Tuning a nanobody against a YolD-like protein

An exposed sheet of strands poses a particular chemical problem: a binder has to cover its greasy side chains without stranding the polar groups among them. On this target, a YolD-like family protein from Bacillaceae, isoleucines and a valine share the site with a histidine and a tyrosine, and a glutamate lies on a nearby loop. All structures and binding effects here are model predictions, and experiments might show otherwise.

Target sequence: MSIMPNEKAMDIQRSMSLAMEYQREISVIYLQNGQILHFIGFIHYWNEETDDIRIINTFGDIIRLKLDEVVILYVLEANSLNINTGHHNL

Starting nanobody: EVQLVESGGGLVQPGGSLRLSCAASGRTDSAVFMGWFRQAPGQEREFVALITIDDGSPDYSDSAKGRFTISRDNAKNTVYLQMNSLKPEDTGVYFCAAFGRSPNDRPYWGQGTQVTVSS

The two are predicted to dock like this:
């Protein structure tokens, strides 16, 4: 029961590609050293051959993780940029 | 500071149902997601279900899809996990978790509630 399905890994990779292409903030829940952790930031670096991922938040904090440590990854909406121009979202 | 208290665990036969509850108190307005994780002895804690607080959008693990439903009662600051068609492999301690938007990367956890699926 500990083996992750290939479909799950591909879904996460597709989300990461989308976030990097459109420069979207992500919310990631990950398992590292036996602990479930949460981070919100931008994917700075992803090596698809090694599955090394580096994520940086707006405060300058950095996490480093492997693709198989990702539990769930959301690509966040970029609607905060619309405050000065009214309610025109997306 | 968020405090989470789970309830609803118990012993059930395969094919049975249980409904878990997670009552949240304290600074609950800072949570972005709430959800459920489970842990069997000797295993790492695994994702079961998550709900986005703002719009109620659910997300499920592959093992939970089609059998479990996460929902939220906004008036009670309570998140529920309806578990149907339970199997022995669902046995474990179920933890409620809350995730904030803070730069702190540590989620809030409840104490856990035991679910045992056994004939």
């Amino acid at each position: 029961m500990s083996i992750m399905p290939n479909e799950k890994a591909m879904d996460i990779q597709r989300s990461m590609s989308l976030a990097m292409e459109y420069q979207r903030e992500i919310s990631v829940i990950y398992l590292q050293n036996g602990q479930i952790l949460h981070f919100i930031g931008f994917i700075h670096y992803w090596n698809e051959e090694t599955d090394d991922i580096r994520i940086i938040n707006t405060f300058g904090d950095i996490i480093r993780l492997k693709l198989d440590e990702v539990v769930i990854l959301y690509v966040l909406e970029a609607n905060s940029l619309n405050i000065n121009t009214g309610h025109h979202n997306l | 500071e968020v405090q989470l208290v789970e309830s609803g665990g118990g012993l059930v036969q395969p094919g049975g149902s249980l409904r878990l509850s997670c009552a949240a108190s304290g600074r609950t307005d800072s949570a972005v997601f709430m959800g459920w994780f489970r842990q069997a002895p000797g295993q790492e804690r695994e994702f079961v279900a998550l709900i986005t607080i703002d719009d109620g959008s659910p997300d499920y693990s592959d093992s939970a899809k089609g059998r479990f439903t996460i929902s939220r009662d906004n008036a009670k600051n309570t998140v529920y996990l309806q578990m149907n068609s339970l199997k022995p492999e669902d046995t474990g301690v179920y933890f409620c978790a809350a995730f904030g938007r803070s730069p702190n990367d540590r989620p809030y956890w409840g104490q856990g509630t035991q679910v045992t699926v056994s004939s």

Numbering is sequential along each chain and follows no antibody scheme. At the start, the binder's CDR3 loop lies against target Ile29, Ile36 and His38 and reaches Glu25, while CDR1 and CDR2 both meet target Tyr74. Framework residues add hydrophobic contacts. Each round makes one swap in the baseline, the best design so far.

1. As a variant of the starting baseline, Gly100Val is predicted to be a stronger binder. In CDR3, the glycine's backbone hydrogen bond to target His38 gives way to a glancing contact, while binder Phe33 loses target His38 and binder Glu44 loses target Leu31. These losses do not explain the gain, though valine may help by restricting a flexible loop. The swap is kept.

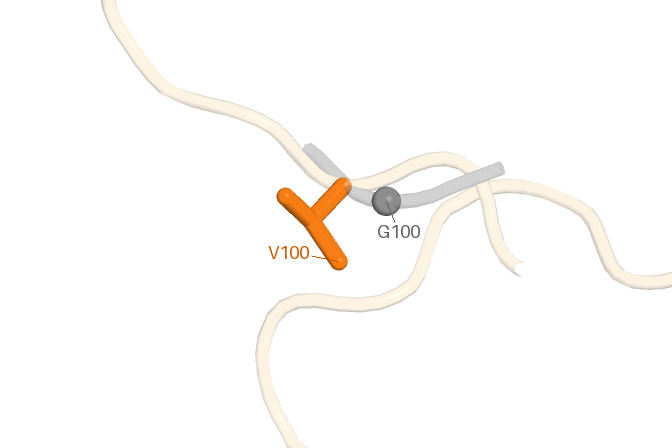
Gly100Val, with the old side chain in gray and the new in orange; target residues, blue in other close-ups, are too distant to be drawn. Each close-up shows one of several predicted models, with close polar atoms joined by dashes; a bond that most other predictions lack is treated as absent in the text.

2. When it comes to Phe99Tyr, modelled binding gets far worse. This CDR3 phenylalanine rests against target Ile29, Ile36 and His38, whereas the tyrosine variant cannot be placed reliably. Burying a hydroxyl among isoleucines may be costly, but there is no trustworthy structure to confirm that. Phe99 stays.

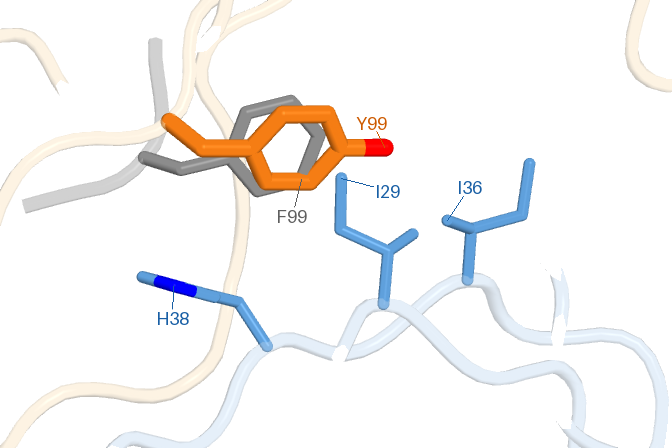
Phe99Tyr, with target Ile29, Ile36 and His38.

3. Pro103Phe modifies CDR3, and predicted affinity holds steady. Both side chains lean on Phe59 in a target loop, so an aromatic ring seems to offer little that proline does not already supply. The baseline is unchanged.

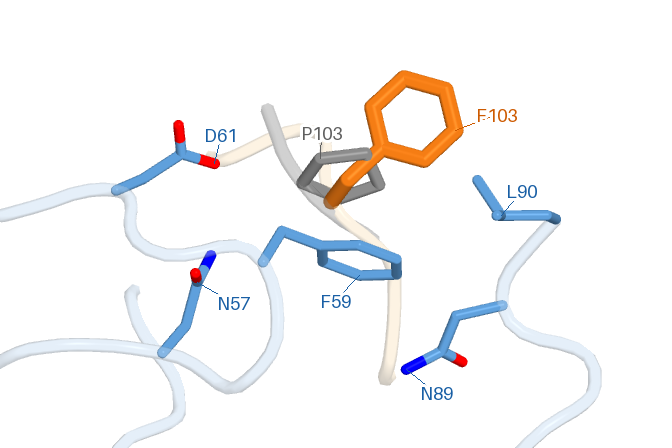
Pro103Phe, with target residues including Asn57, Phe59 and Asp61.

4. Modelling suggests that with Asp54Tyr the binder retains its affinity. The CDR2 aspartate has no consistent partner, while tyrosine reaches target Glu77. A ring against a flexible, charged side chain is probably worth little, and the swap is set aside.

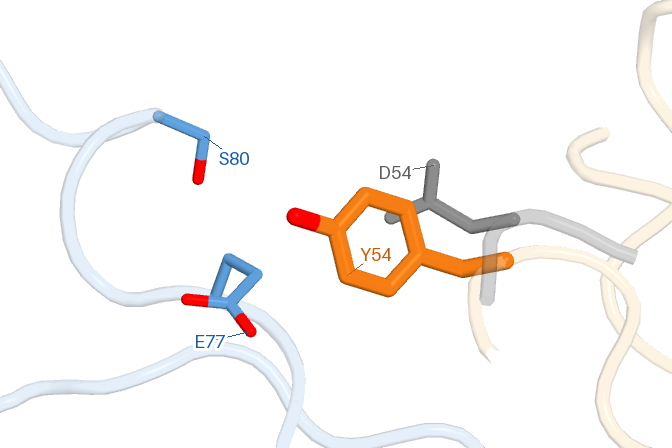
Asp54Tyr, with target Glu77 and Ser80.

5. With Thr52His introduced, computed affinity rises. In CDR2, threonine only grazes target Tyr74, whereas histidine settles against it, plausibly because a flat ring covers a tyrosine better. Binder Val100 also recovers the backbone hydrogen bond to target His38, so the benefit may not be wholly local. His52 joins the baseline.

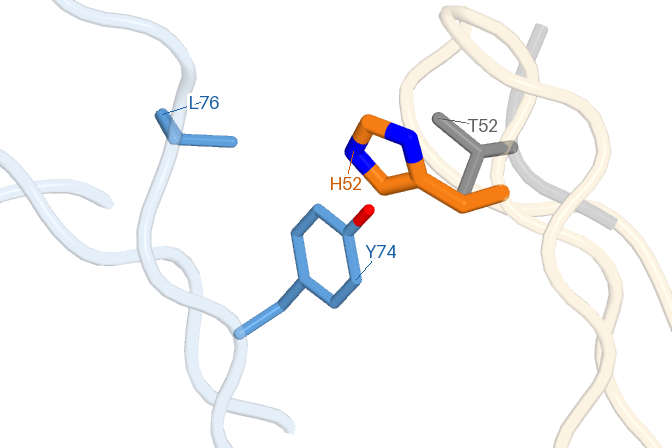
Thr52His, with target Tyr74 and Leu76.

6. As a variant of this baseline, Asp59Phe is a stronger predicted binder. The CDR2 aspartate sits against target Ile72; phenylalanine covers both Ile72 and Tyr74. Replacing a charge with a hydrophobic ring probably suits this patch, even though binder Phe33, Phe47 and Leu50 lose target Ser27, Ile72 and Ile29, respectively. The swap is carried forward.

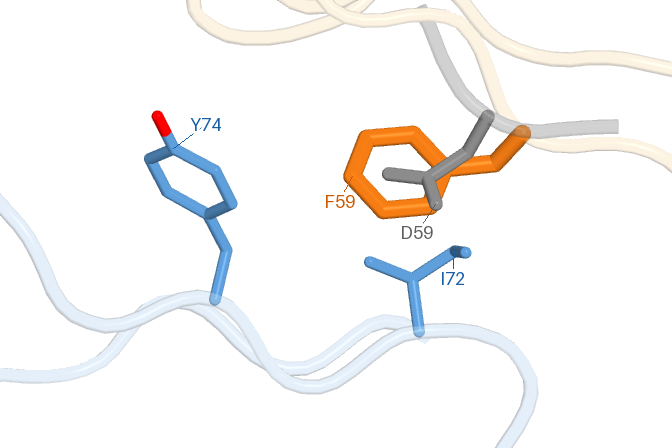
Asp59Phe, with target Ile72 and Tyr74.

7. As for Arg101His, modelled binding gets worse. The CDR3 arginine forms a salt bridge with target Glu25 and lies along Ile40. Histidine, shorter and mostly uncharged, keeps only the Ile40 contact, which points to the charge pair as the useful part that is lost. Arg101 stays.

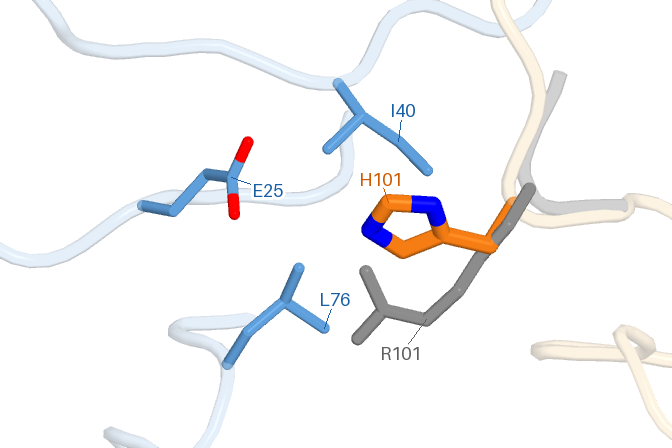
Arg101His, with target Glu25, Ile40 and Leu76.

8. Phe99Trp enlarges the CDR3 ring, and predicted affinity falls sharply. Tryptophan still meets target Ile29, Ile36 and His38, but neighbouring binder Val100 loses its backbone hydrogen bond to His38. The extra bulk may push the loop out of position. The swap is dropped.

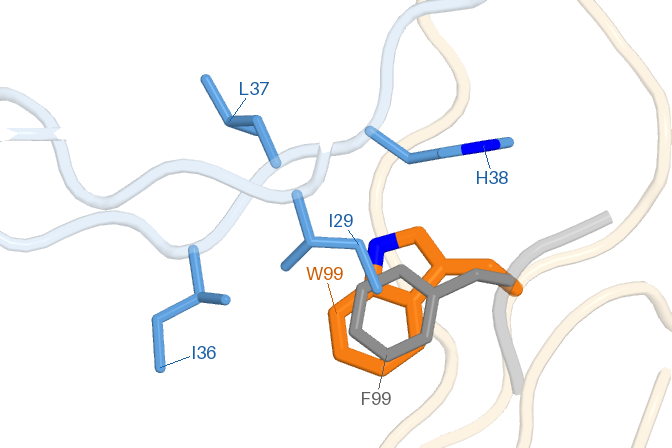
Phe99Trp, with target Ile29, Ile36, Leu37 and His38.

9. Modelling suggests that with Pro107Phe the binder loses much of its affinity. This CDR3 proline only brushes target Ile36, and the variant yields no dependable bound structure, so contacts cannot explain the drop. Proline may shape the loop, or phenylalanine may lack room. Pro107 stays.

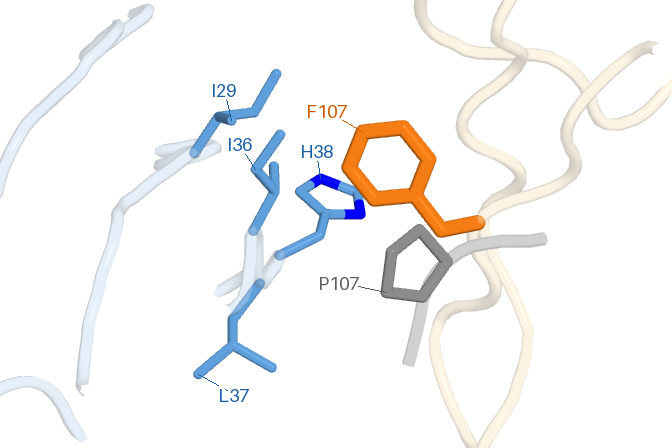
Pro107Phe, with target Ile29, Ile36, Leu37 and His38.

10. With Phe99His introduced, computed affinity falls steeply. Histidine keeps target Ile29 and His38 but loses Ile36. Taken with tyrosine and tryptophan, this smaller, more polar ring suggests that the site prefers a wholly nonpolar ring of phenylalanine's size. The baseline stands.

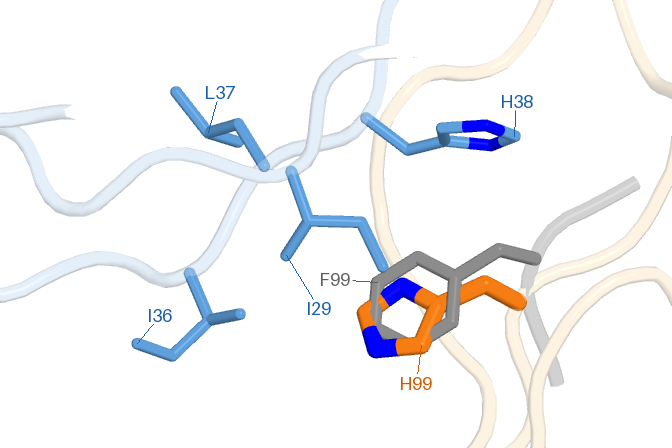
Phe99His, with target Ile29, Ile36, Leu37 and His38.

11. As a variant of the baseline, Phe59Leu is predicted to bind about equally well. Leucine holds target Ile72 but gives up Tyr74, while binder Phe47 regains Ile72. This refines round 6: hydrophobic character in place of aspartate probably matters more than the ring itself. The binder keeps Phe59.

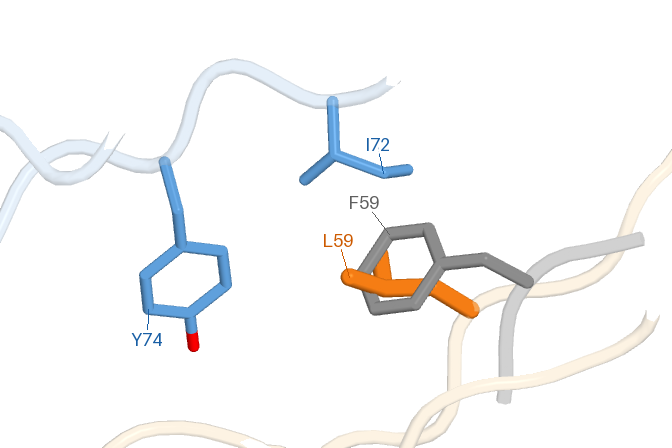
Phe59Leu, with target Ile72 and Tyr74.

12. When it comes to Leu50Arg, modelled binding gets much worse. The CDR2 leucine touches target Ile72; arginine adds Tyr74, and the binder shifts on the target. Binder Phe33 trades target Ile29 and Ile72 for Ser27, and binder Phe59 loses Tyr74. Binder Phe47 gains target Ile72 and binder Asp105 hydrogen-bonds to target Tyr30, but these gains apparently cannot pay for a long, charged side chain on a greasy patch. Leu50 stays.

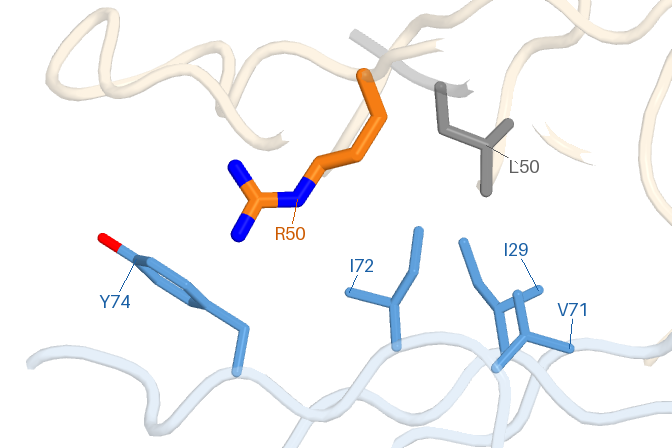
Leu50Arg, with target Ile29, Val71, Ile72 and Tyr74.

13. Phe33Thr modifies CDR1, and predicted affinity holds steady. Phenylalanine spans target Ile29, Ile72 and Tyr74, whereas threonine keeps only Ile29, and binder Asp54 now lies near the like charge of target Glu77. The contacts would suggest a loss and do not explain this tolerance. The baseline keeps Phe33.

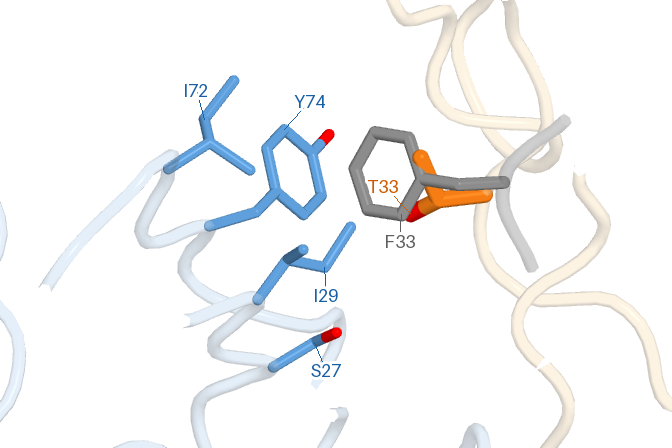
Phe33Thr, with target Ser27, Ile29, Ile72 and Tyr74.

14. Modelling suggests that with Val32Ile the binder gains affinity. The CDR1 valine skims target Ser27, Ile40 and Leu76, and isoleucine adds an equally light touch on His38. The extra carbon may fill a small gap, although such faint contacts are thin evidence. Ile32 enters the baseline.

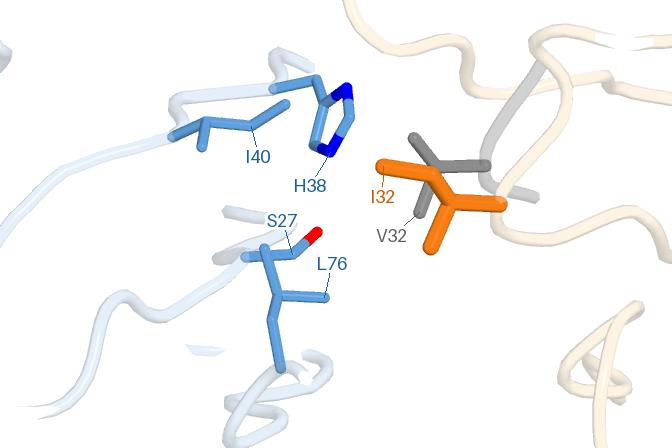
Val32Ile, with target Ser27, His38, Ile40 and Leu76.

15. With Ser30Arg introduced, computed affinity stays about level. Neither residue makes lasting contact with the target from this CDR1 position, so the new charge presumably faces solvent. The swap is not kept.

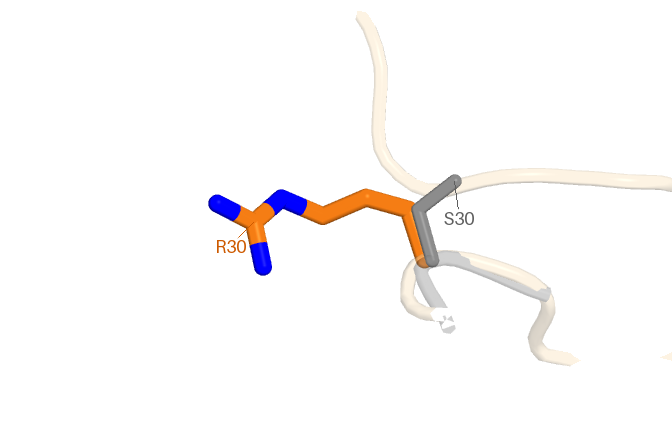
Ser30Arg, with no target residue near enough to be drawn.

16. As a variant of the baseline, Leu50Phe is a far weaker predicted binder. Phenylalanine keeps target Ile72 and adds Ile29, so the contacts alone do not account for the loss. Since a nonpolar ring and a charged arginine both fare badly here, limited space is a plausible common cause. Leu50 is retained.

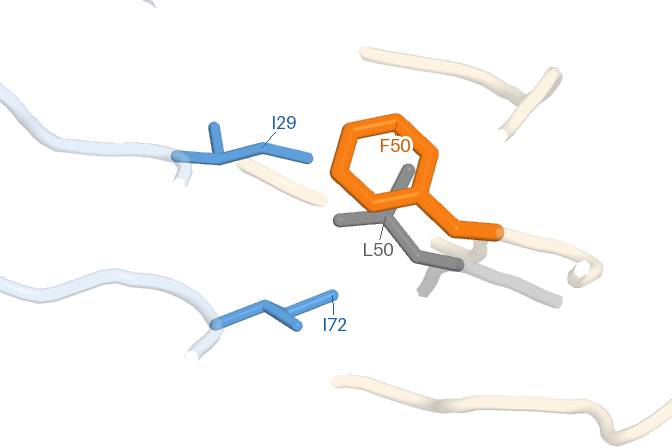
Leu50Phe, with target Ile29 and Ile72.

The best design overall is Val32Ile + Thr52His + Asp59Phe + Gly100Val. It is predicted to bind far better than the starting nanobody, and its interface is modelled with confidence.

Final nanobody: EVQLVESGGGLVQPGGSLRLSCAASGRTDSAIFMGWFRQAPGQEREFVALIHIDDGSPFYSDSAKGRFTISRDNAKNTVYLQMNSLKPEDTGVYFCAAFVRSPNDRPYWGQGTQVTVSS

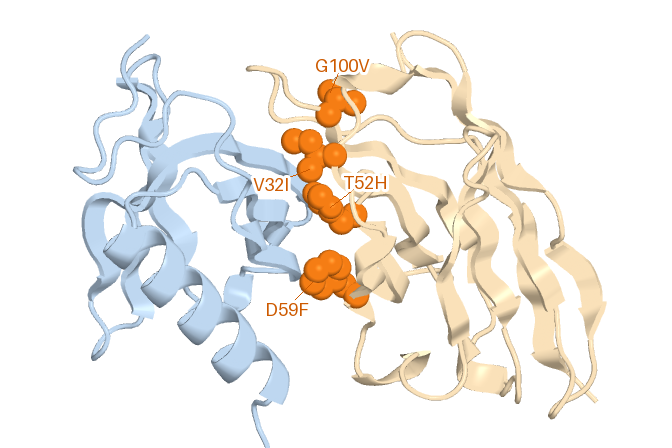
The final complex, with the target in pale blue, the binder in pale orange and the side chains that differ from the start as orange spheres.

The predictions favor a closely fitted hydrophobic cover for the target's strands, secured by polar links. Over target Ile29, Ile36 and His38, they prefer phenylalanine at binder position 99, with framework Phe37 and Trp109 also covering Ile36. The backbone at binder Val100 and Asp105 hydrogen-bonds to target His38, and position 101 is better served by a long, positive side chain that reaches target Glu25.

Around target Ile72 and Tyr74, the predictions favor leucine at binder position 50, a hydrophobic residue such as phenylalanine or leucine at 59, and histidine at 52. In the final model, both His52 and binder Asp55 hydrogen-bond to Tyr74. Isoleucine at 32 and valine at 100 are also preferred, for less evident reasons, while binder positions 30, 33, 54 and 103 tolerate the swaps tried without benefit.

The changes to avoid, by these predictions, are larger or more polar rings at 99, bulkier or charged residues at 50, phenylalanine in place of Pro107, and loss of the salt bridge at 101. On this surface, how well a side chain fits appears to matter more than how many neighbours it touches.